# Editing a minibinder against S-adenosylmethionine decarboxylase

The target was S-adenosylmethionine decarboxylase proenzyme from Planctomycetaceae.

Target sequence: MEHLGQHVIIELWGCQESVINDAALVRTAMLDAVRAANATLLDLNVHMFSPHGVTGVAVLSESHLSVHSWPEYGYVAADVFTCGNTTKPQAAAETLKRHFGSTHTVVTELRRGEFPKPAPSSAKAGKKKHNRPALAEPAAV

Starting binder: ESLEEKIEKFVEKEFEKAKKLAGNRPFVLFILFTTKKGDLVFVRVFFEKKGNKWEGEMKIKIKKANQ

Backbone model:
């Protein structure tokens, strides 16, 4: 395993204002998105803001799904963080797009907990870029 | 503006933003939009830095609306 998880950043544009300003509809969309992502829901909290806007946070077995809506702009910001490779976060994005009526959705998927390459630190002290033992200057080419 | 031109513009714009988040890590850019006919367009690009340059592998899928 070269990485520990994936973080999926979802931008939903052109959403239906009345839907993304409705806590019950947002809650339903999030439940369906968790199912579509093949994730296991542990807890779900959905909050309505004044004068408008909805925030939802779903805690998943090893991860989360969150949604923040700006009905005045027809926009939802969502993100999914998952561990392992059995989840389907792009299916969650498609599900949210369908529920919210988004006209276009952009998803960026990043690997998280990616193990770094070994640093060349121990070799640095003994190396120069072109130097060889005193016997020969370089056959550089 | 053709569909392919729209896709290329979206991918170019979103690549620059995603690159700032990704650093030198590989990443997937996935864009979903609905055409006027109701078709759902999926654009998936896998970006990976090889040496000092980025390479992108793009796949496009379209689900036709059955009305």
């Amino acid at each position: 395993m070269e990485h520990l998880g994936q973080h999926v950043i979802i931008e939903l544009w052109g959403c239906q204002e009345s839907v993304i300003n409705d806590a019950a509809l947002v809650r339903t969309a999030m439940l369906d998105a968790v199912r579509a992502a093949n994730a296991t829901l542990l807890d779900l909290n959905v909050h309505m803001f004044s004068p408008h806007g909805v925030t939802g946070v779903a805690v998943l077995s090893e991860s989360h799904l969150s949604v923040h809506s700006w009905p005045e702009y027809g926009y939802v910001a969502a993100d999914v963080f998952t561990c392992g490779n059995t989840t389907k976060p792009q299916a969650a994005a498609e599900t949210l797009k369908r529920h919210f009526g988004s006209t276009h959705t952009v998803v960026t998927e990043l690997r998280r907990g990616e193990f770094p390459k070994p640093a060349p630190s121990s070799a640095k002290a003994g190396k120069k870029k072109h130097n060889r033992p005193a016997l020969a200057e370089p056959a550089a080419v | 503006e053709s569909l392919e031109e729209k896709i290329e513009k979206f991918v170019e714009k979103e690549f620059e933003k995603a690159k700032k988040l990704a650093g030198n890590r590989p990443f997937v850019l996935f864009i979903l939009f609905t055409t006027k006919k109701g078709d759902l367009v999926f654009v998936r690009v896998f970006f990976e830095k090889k040496g000092n340059k980025w390479e992108g592998e793009m796949k496009i899928k379209i689900k036709k609306a059955n009305q």

All structures and effects described here came from computational predictions, and none was measured.

## 1. F33->L

The edit F33->L, in the binder's first strand, improved predicted binding. Phenylalanine had rested against target H104, and leucine kept that contact as the binder shifted. A smaller, flexible hydrophobic side chain may have fitted the histidine more comfortably. This variant became the parent sequence.

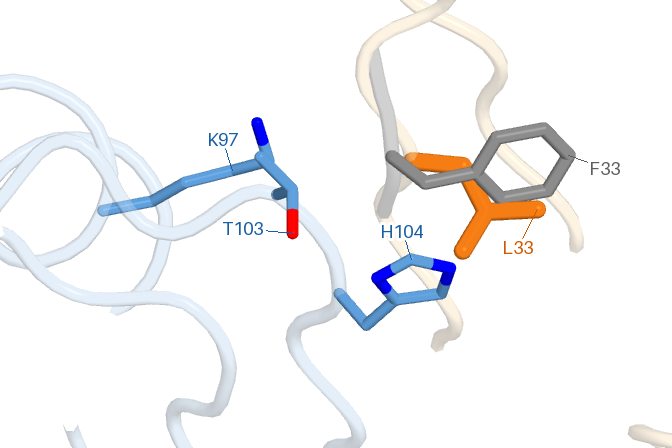
F33->L near target K97, T103 and H104, with the old side chain gray, the new one orange and target residues blue. Dashes in these pictures mark polar contacts in a single prediction; the description keeps to bonds found in a majority of the models.

## 2. E48->R

With E48->R, in the second strand, the variant ranked far lower and was dropped. The glutamate had made no lasting contact with the target, yet with arginine no reliable binding arrangement was predicted. The contacts did not explain this response to a charge reversal.

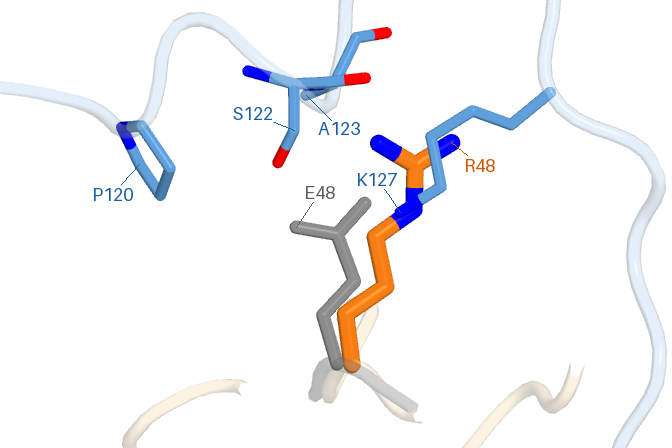
E48->R laid onto the parent's pose, near target P120, S122, A123 and K127.

## 3. A22->L

A22->L, in the binder's helix, had a strongly negative predicted effect. Alanine had only grazed target L110, and with leucine the binder could no longer be placed with confidence. There may have been too little room for the larger side chain, and alanine stayed.

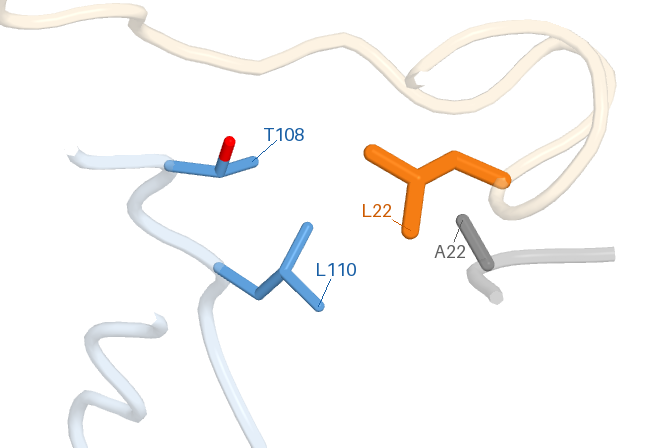
A22->L beside target T108 and L110.

## 4. L32->A

The variant with L32->A, in the first strand, was expected to be a weaker binder. Leucine had lain against target E94, K97 and T105. Alanine kept the K97 contact and the backbone hydrogen bond to T105, but lost the other packing.

The binder shifted and its F42 left target E94. New contacts, including some with target P133 and A134, apparently did not compensate. Leucine, which probably filled the space between the target's helix and strand, was retained.

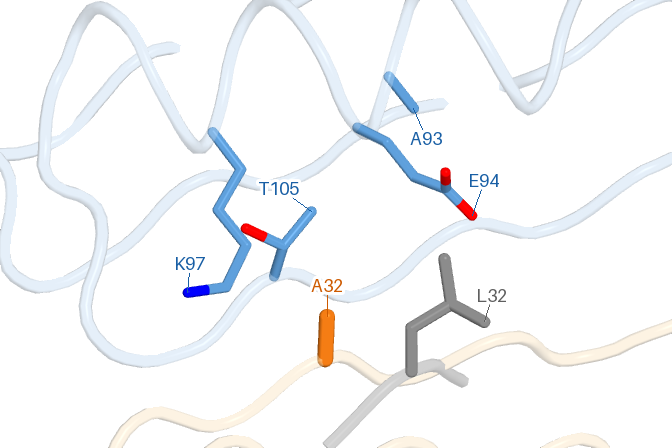
L32->A among target A93, E94, K97 and T105.

## 5. V28->T

V28->T, also in the first strand, ranked higher and was carried forward. Threonine resembles valine in shape but bears a hydroxyl, and both made the same backbone hydrogen bond to target E109. As the binder moved, its L21 met target L110 and its F27 met T108, while its A18 left T108. The gain may have come from this repacking more than from the hydroxyl itself.

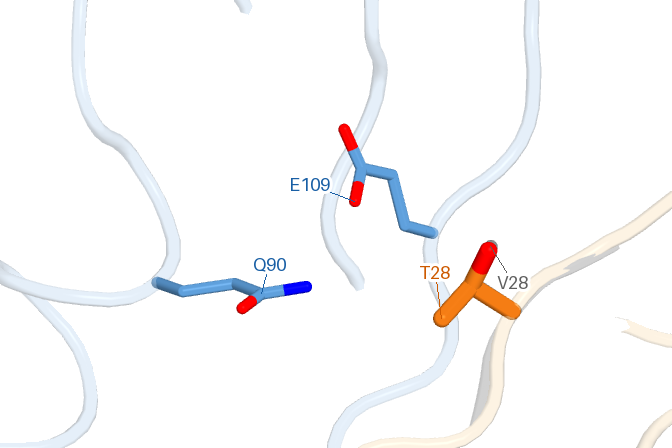
V28->T near target Q90 and E109.

## 6. F30->T

Predicted binding improved with F30->T, further along that strand. The ring had pressed against target Q90, E94 and V107, whereas threonine kept just the backbone hydrogen bond to V107. Binder L29 also lost touch with target T108.

Less packing could therefore rank higher. Perhaps a small polar residue that favors strands suited the surroundings of Q90 and E94 better than an aromatic ring. The edit joined the parent sequence.

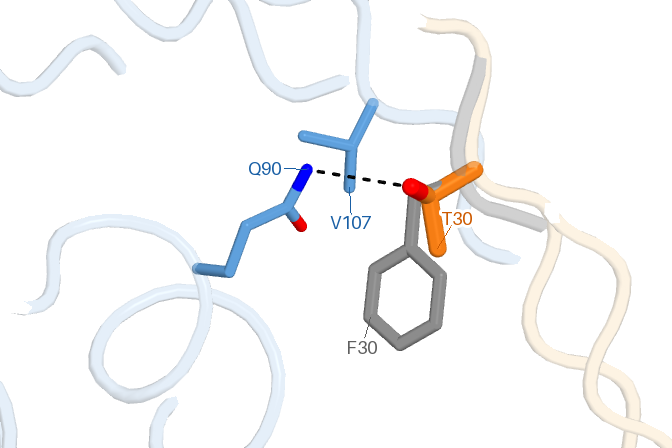
F30->T beside target Q90 and V107.

## 7. A22->V

A22->V, in the helix, reduced predicted binding and was discarded. Valine made fuller contact with target L110 than alanine had, but the binder shifted and its L21 lost both target I9 and L110. As with leucine at this position, the extra bulk seemed to disturb the fit.

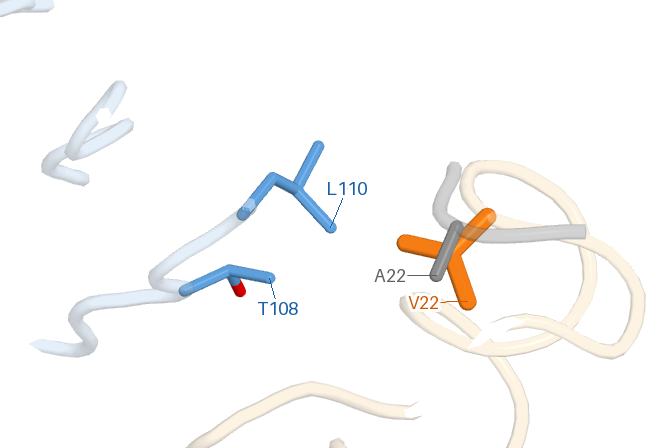
A22->V beside target T108 and L110.

## 8. L40->E

For L40->E, in the second strand, the predicted effect was positive. Leucine had only brushed target K97, while glutamate formed a salt bridge with it. Pairing opposite charges was the likely benefit, although the binder also moved and its F27 gained contact with target L110. This became the new parent sequence.

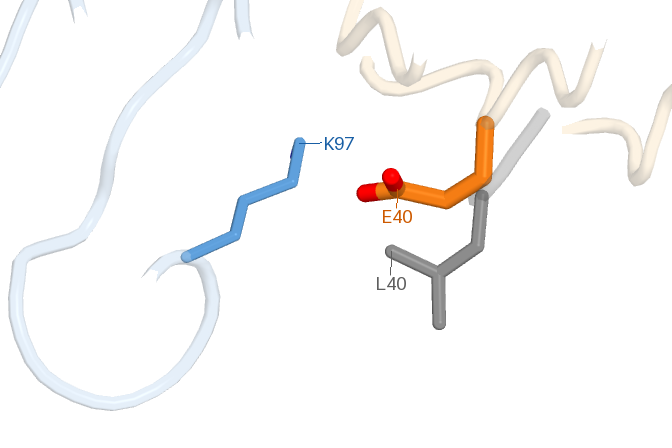
L40->E facing target K97.

## 9. R44->Q

R44->Q, in the same strand, left predicted binding essentially unchanged. Arginine had leaned on target Q90, which the shorter glutamine hardly reached. Elsewhere, binder L21 gained target T108 and binder F10 lost H104. The arginine contact seemed to contribute little, but the parent sequence stood.

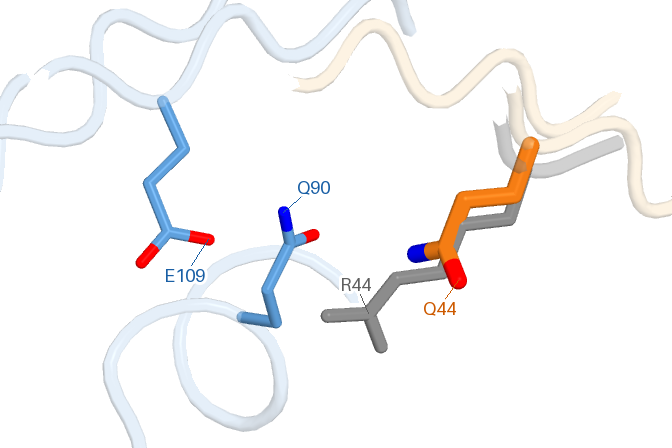
R44->Q near target Q90 and E109.

## 10. K13->E

The helix edit K13->E ranked about level with the parent sequence and was not kept. The binder shifted, but neither lysine nor glutamate held a contact with the target, which probably explained why either charge was tolerated.

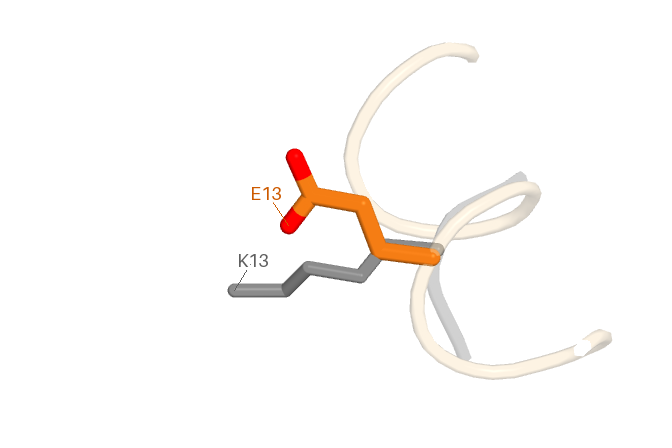
K13->E, with no target residue close enough to draw.

## 11. T28->V

The reversion T28->V had no clear predicted effect, so threonine remained. The backbone hydrogen bond to target E109 persisted, and in the shifted complex binder R44 gained a hydrogen bond to target Q90. Threonine's earlier advantage may have depended on its surroundings, since positions 30 and 40 had changed in the meantime.

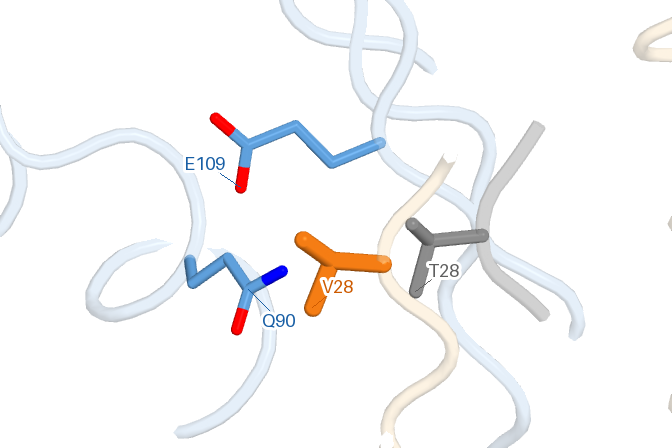
T28->V near target Q90 and E109.

## 12. L33->Q

With L33->Q, in the first strand, predicted binding fell sharply and the edit was rejected. Leucine had sat against target H104, while glutamine gave no trustworthy model of the complex. Both phenylalanine and leucine had supported that contact, suggesting that the position needed a hydrophobic side chain.

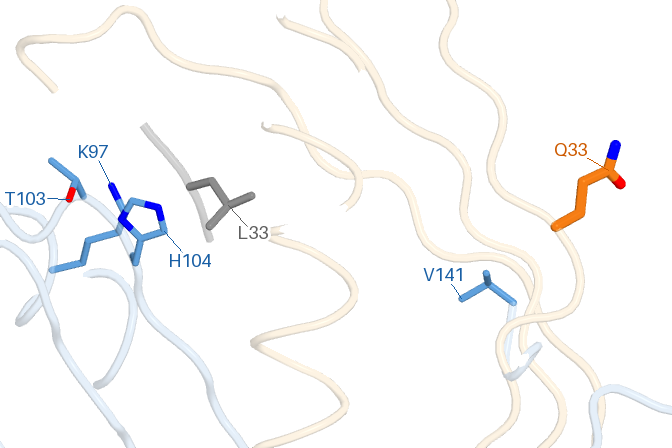
L33->Q laid onto the parent's pose, near target K97, T103, H104 and V141.

## 13. E12->Q

E12->Q, in the helix, made little difference to the ranking. Glutamate had no persistent partner on the target, and after a shift glutamine merely skimmed V141, the target's last residue. So light a contact presumably added little, and glutamate stayed.

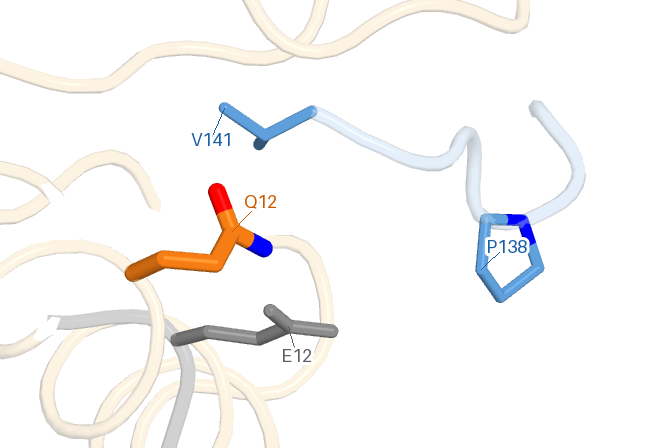
E12->Q near target P138 and V141.

## 14. E57->Q

The variant with E57->Q, in the third strand, was expected to bind about as well as the parent sequence. The binder moved, but neither residue engaged the target steadily. This charge appeared dispensable, though the edit was not adopted.

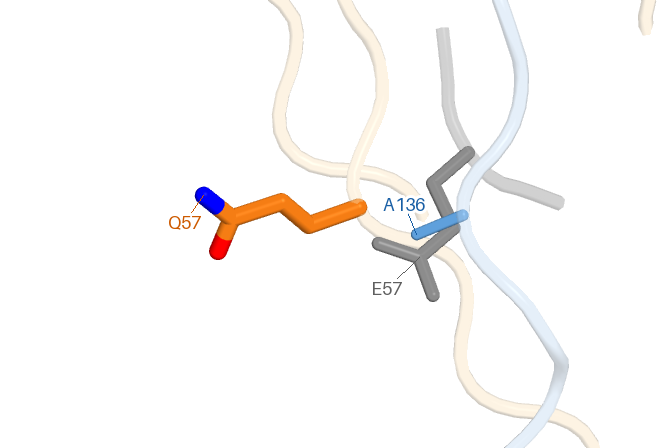
E57->Q near target A136.

## 15. E40->I

E40->I, in the second strand, ranked lower, and glutamate was retained. The salt bridge to target K97 gave way to a glancing contact, much like that of the original leucine. Both hydrophobic residues had now fared worse than glutamate, supporting the inference that the charge mattered.

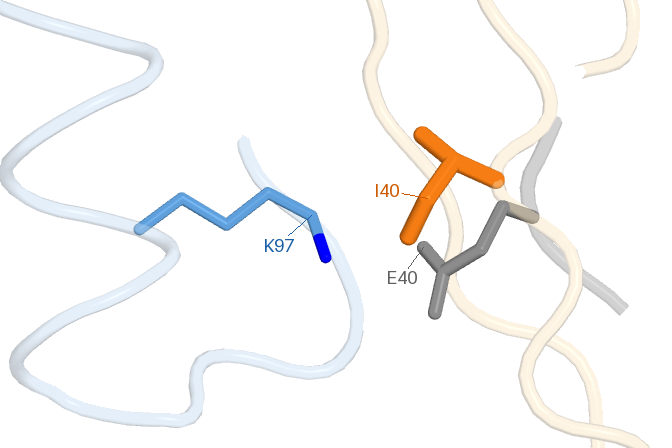
E40->I facing target K97.

## 16. M58->F

Predicted binding was about the same after M58->F, in the third strand. Neither side chain had a stable target contact. As the binder shifted, its F27 lost target T108 and L110 while its L21 gained T108, perhaps a compensating exchange. The parent sequence kept methionine.

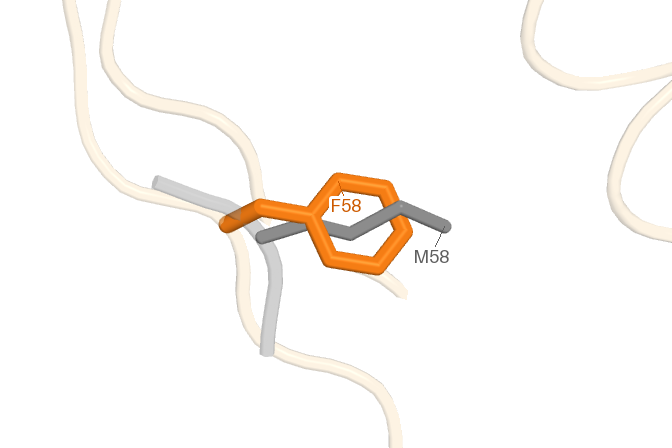
M58->F, with no target residue close enough to draw.

## 17. F27->N

The predicted effect of F27->N, in the first strand, was negative, so phenylalanine stayed. Its ring had covered target T108 and L110, whereas asparagine reached only L110. The binder shifted and its L21 lost target I9. Binder R25 moved away from the like charge of target R112, but any relief apparently did not offset the lost hydrophobic packing.

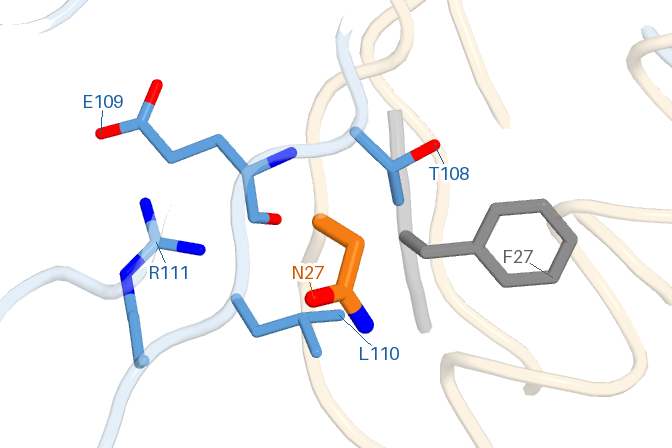
F27->N near target T108, E109, L110 and R111.

## What this target wants from a binder

The best design was variant 8, combining F33->L, V28->T, F30->T and L40->E. It ranked far higher than the start, and its interface was predicted with confidence.

Final binder: ESLEEKIEKFVEKEFEKAKKLAGNRPFTLTILLTTKKGDEVFVRVFFEKKGNKWEGEMKIKIKKANQ

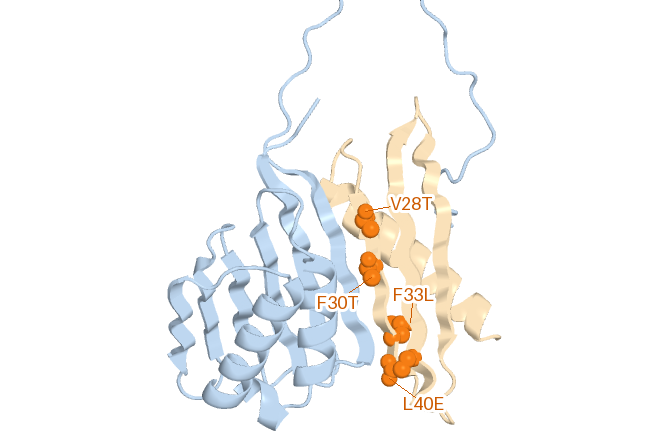
The whole final complex, with the target pale blue, the binder pale orange and the changed side chains as orange spheres.

The predictions favored a binder strand paired along the target's strand, with backbone hydrogen bonds from binder positions 28, 30, 32 and 34 to target E109, V107, T105 and T103. On one face, they favored hydrophobic cover: leucine at 33 against target H104, and phenylalanine at 27 against T108 and L110. Binder F10, L21 and I31 extended that cover, although they were never edited.

Toward the target's helix, the predictions favored leucine at 32 against E94 and K97, glutamate at 40 to pair with K97, and threonine at 30, which hydrogen-bonded to Q90 in the final model. Position 28 ultimately accepted threonine or valine, and positions 12, 13, 44, 57 and 58 tolerated the edits tried.

The edits to avoid, according to the predictions, were larger side chains at 22, polar ones at 27 or 33, alanine at 32, hydrophobic ones at 40 and, for reasons that remained unclear, arginine at 48.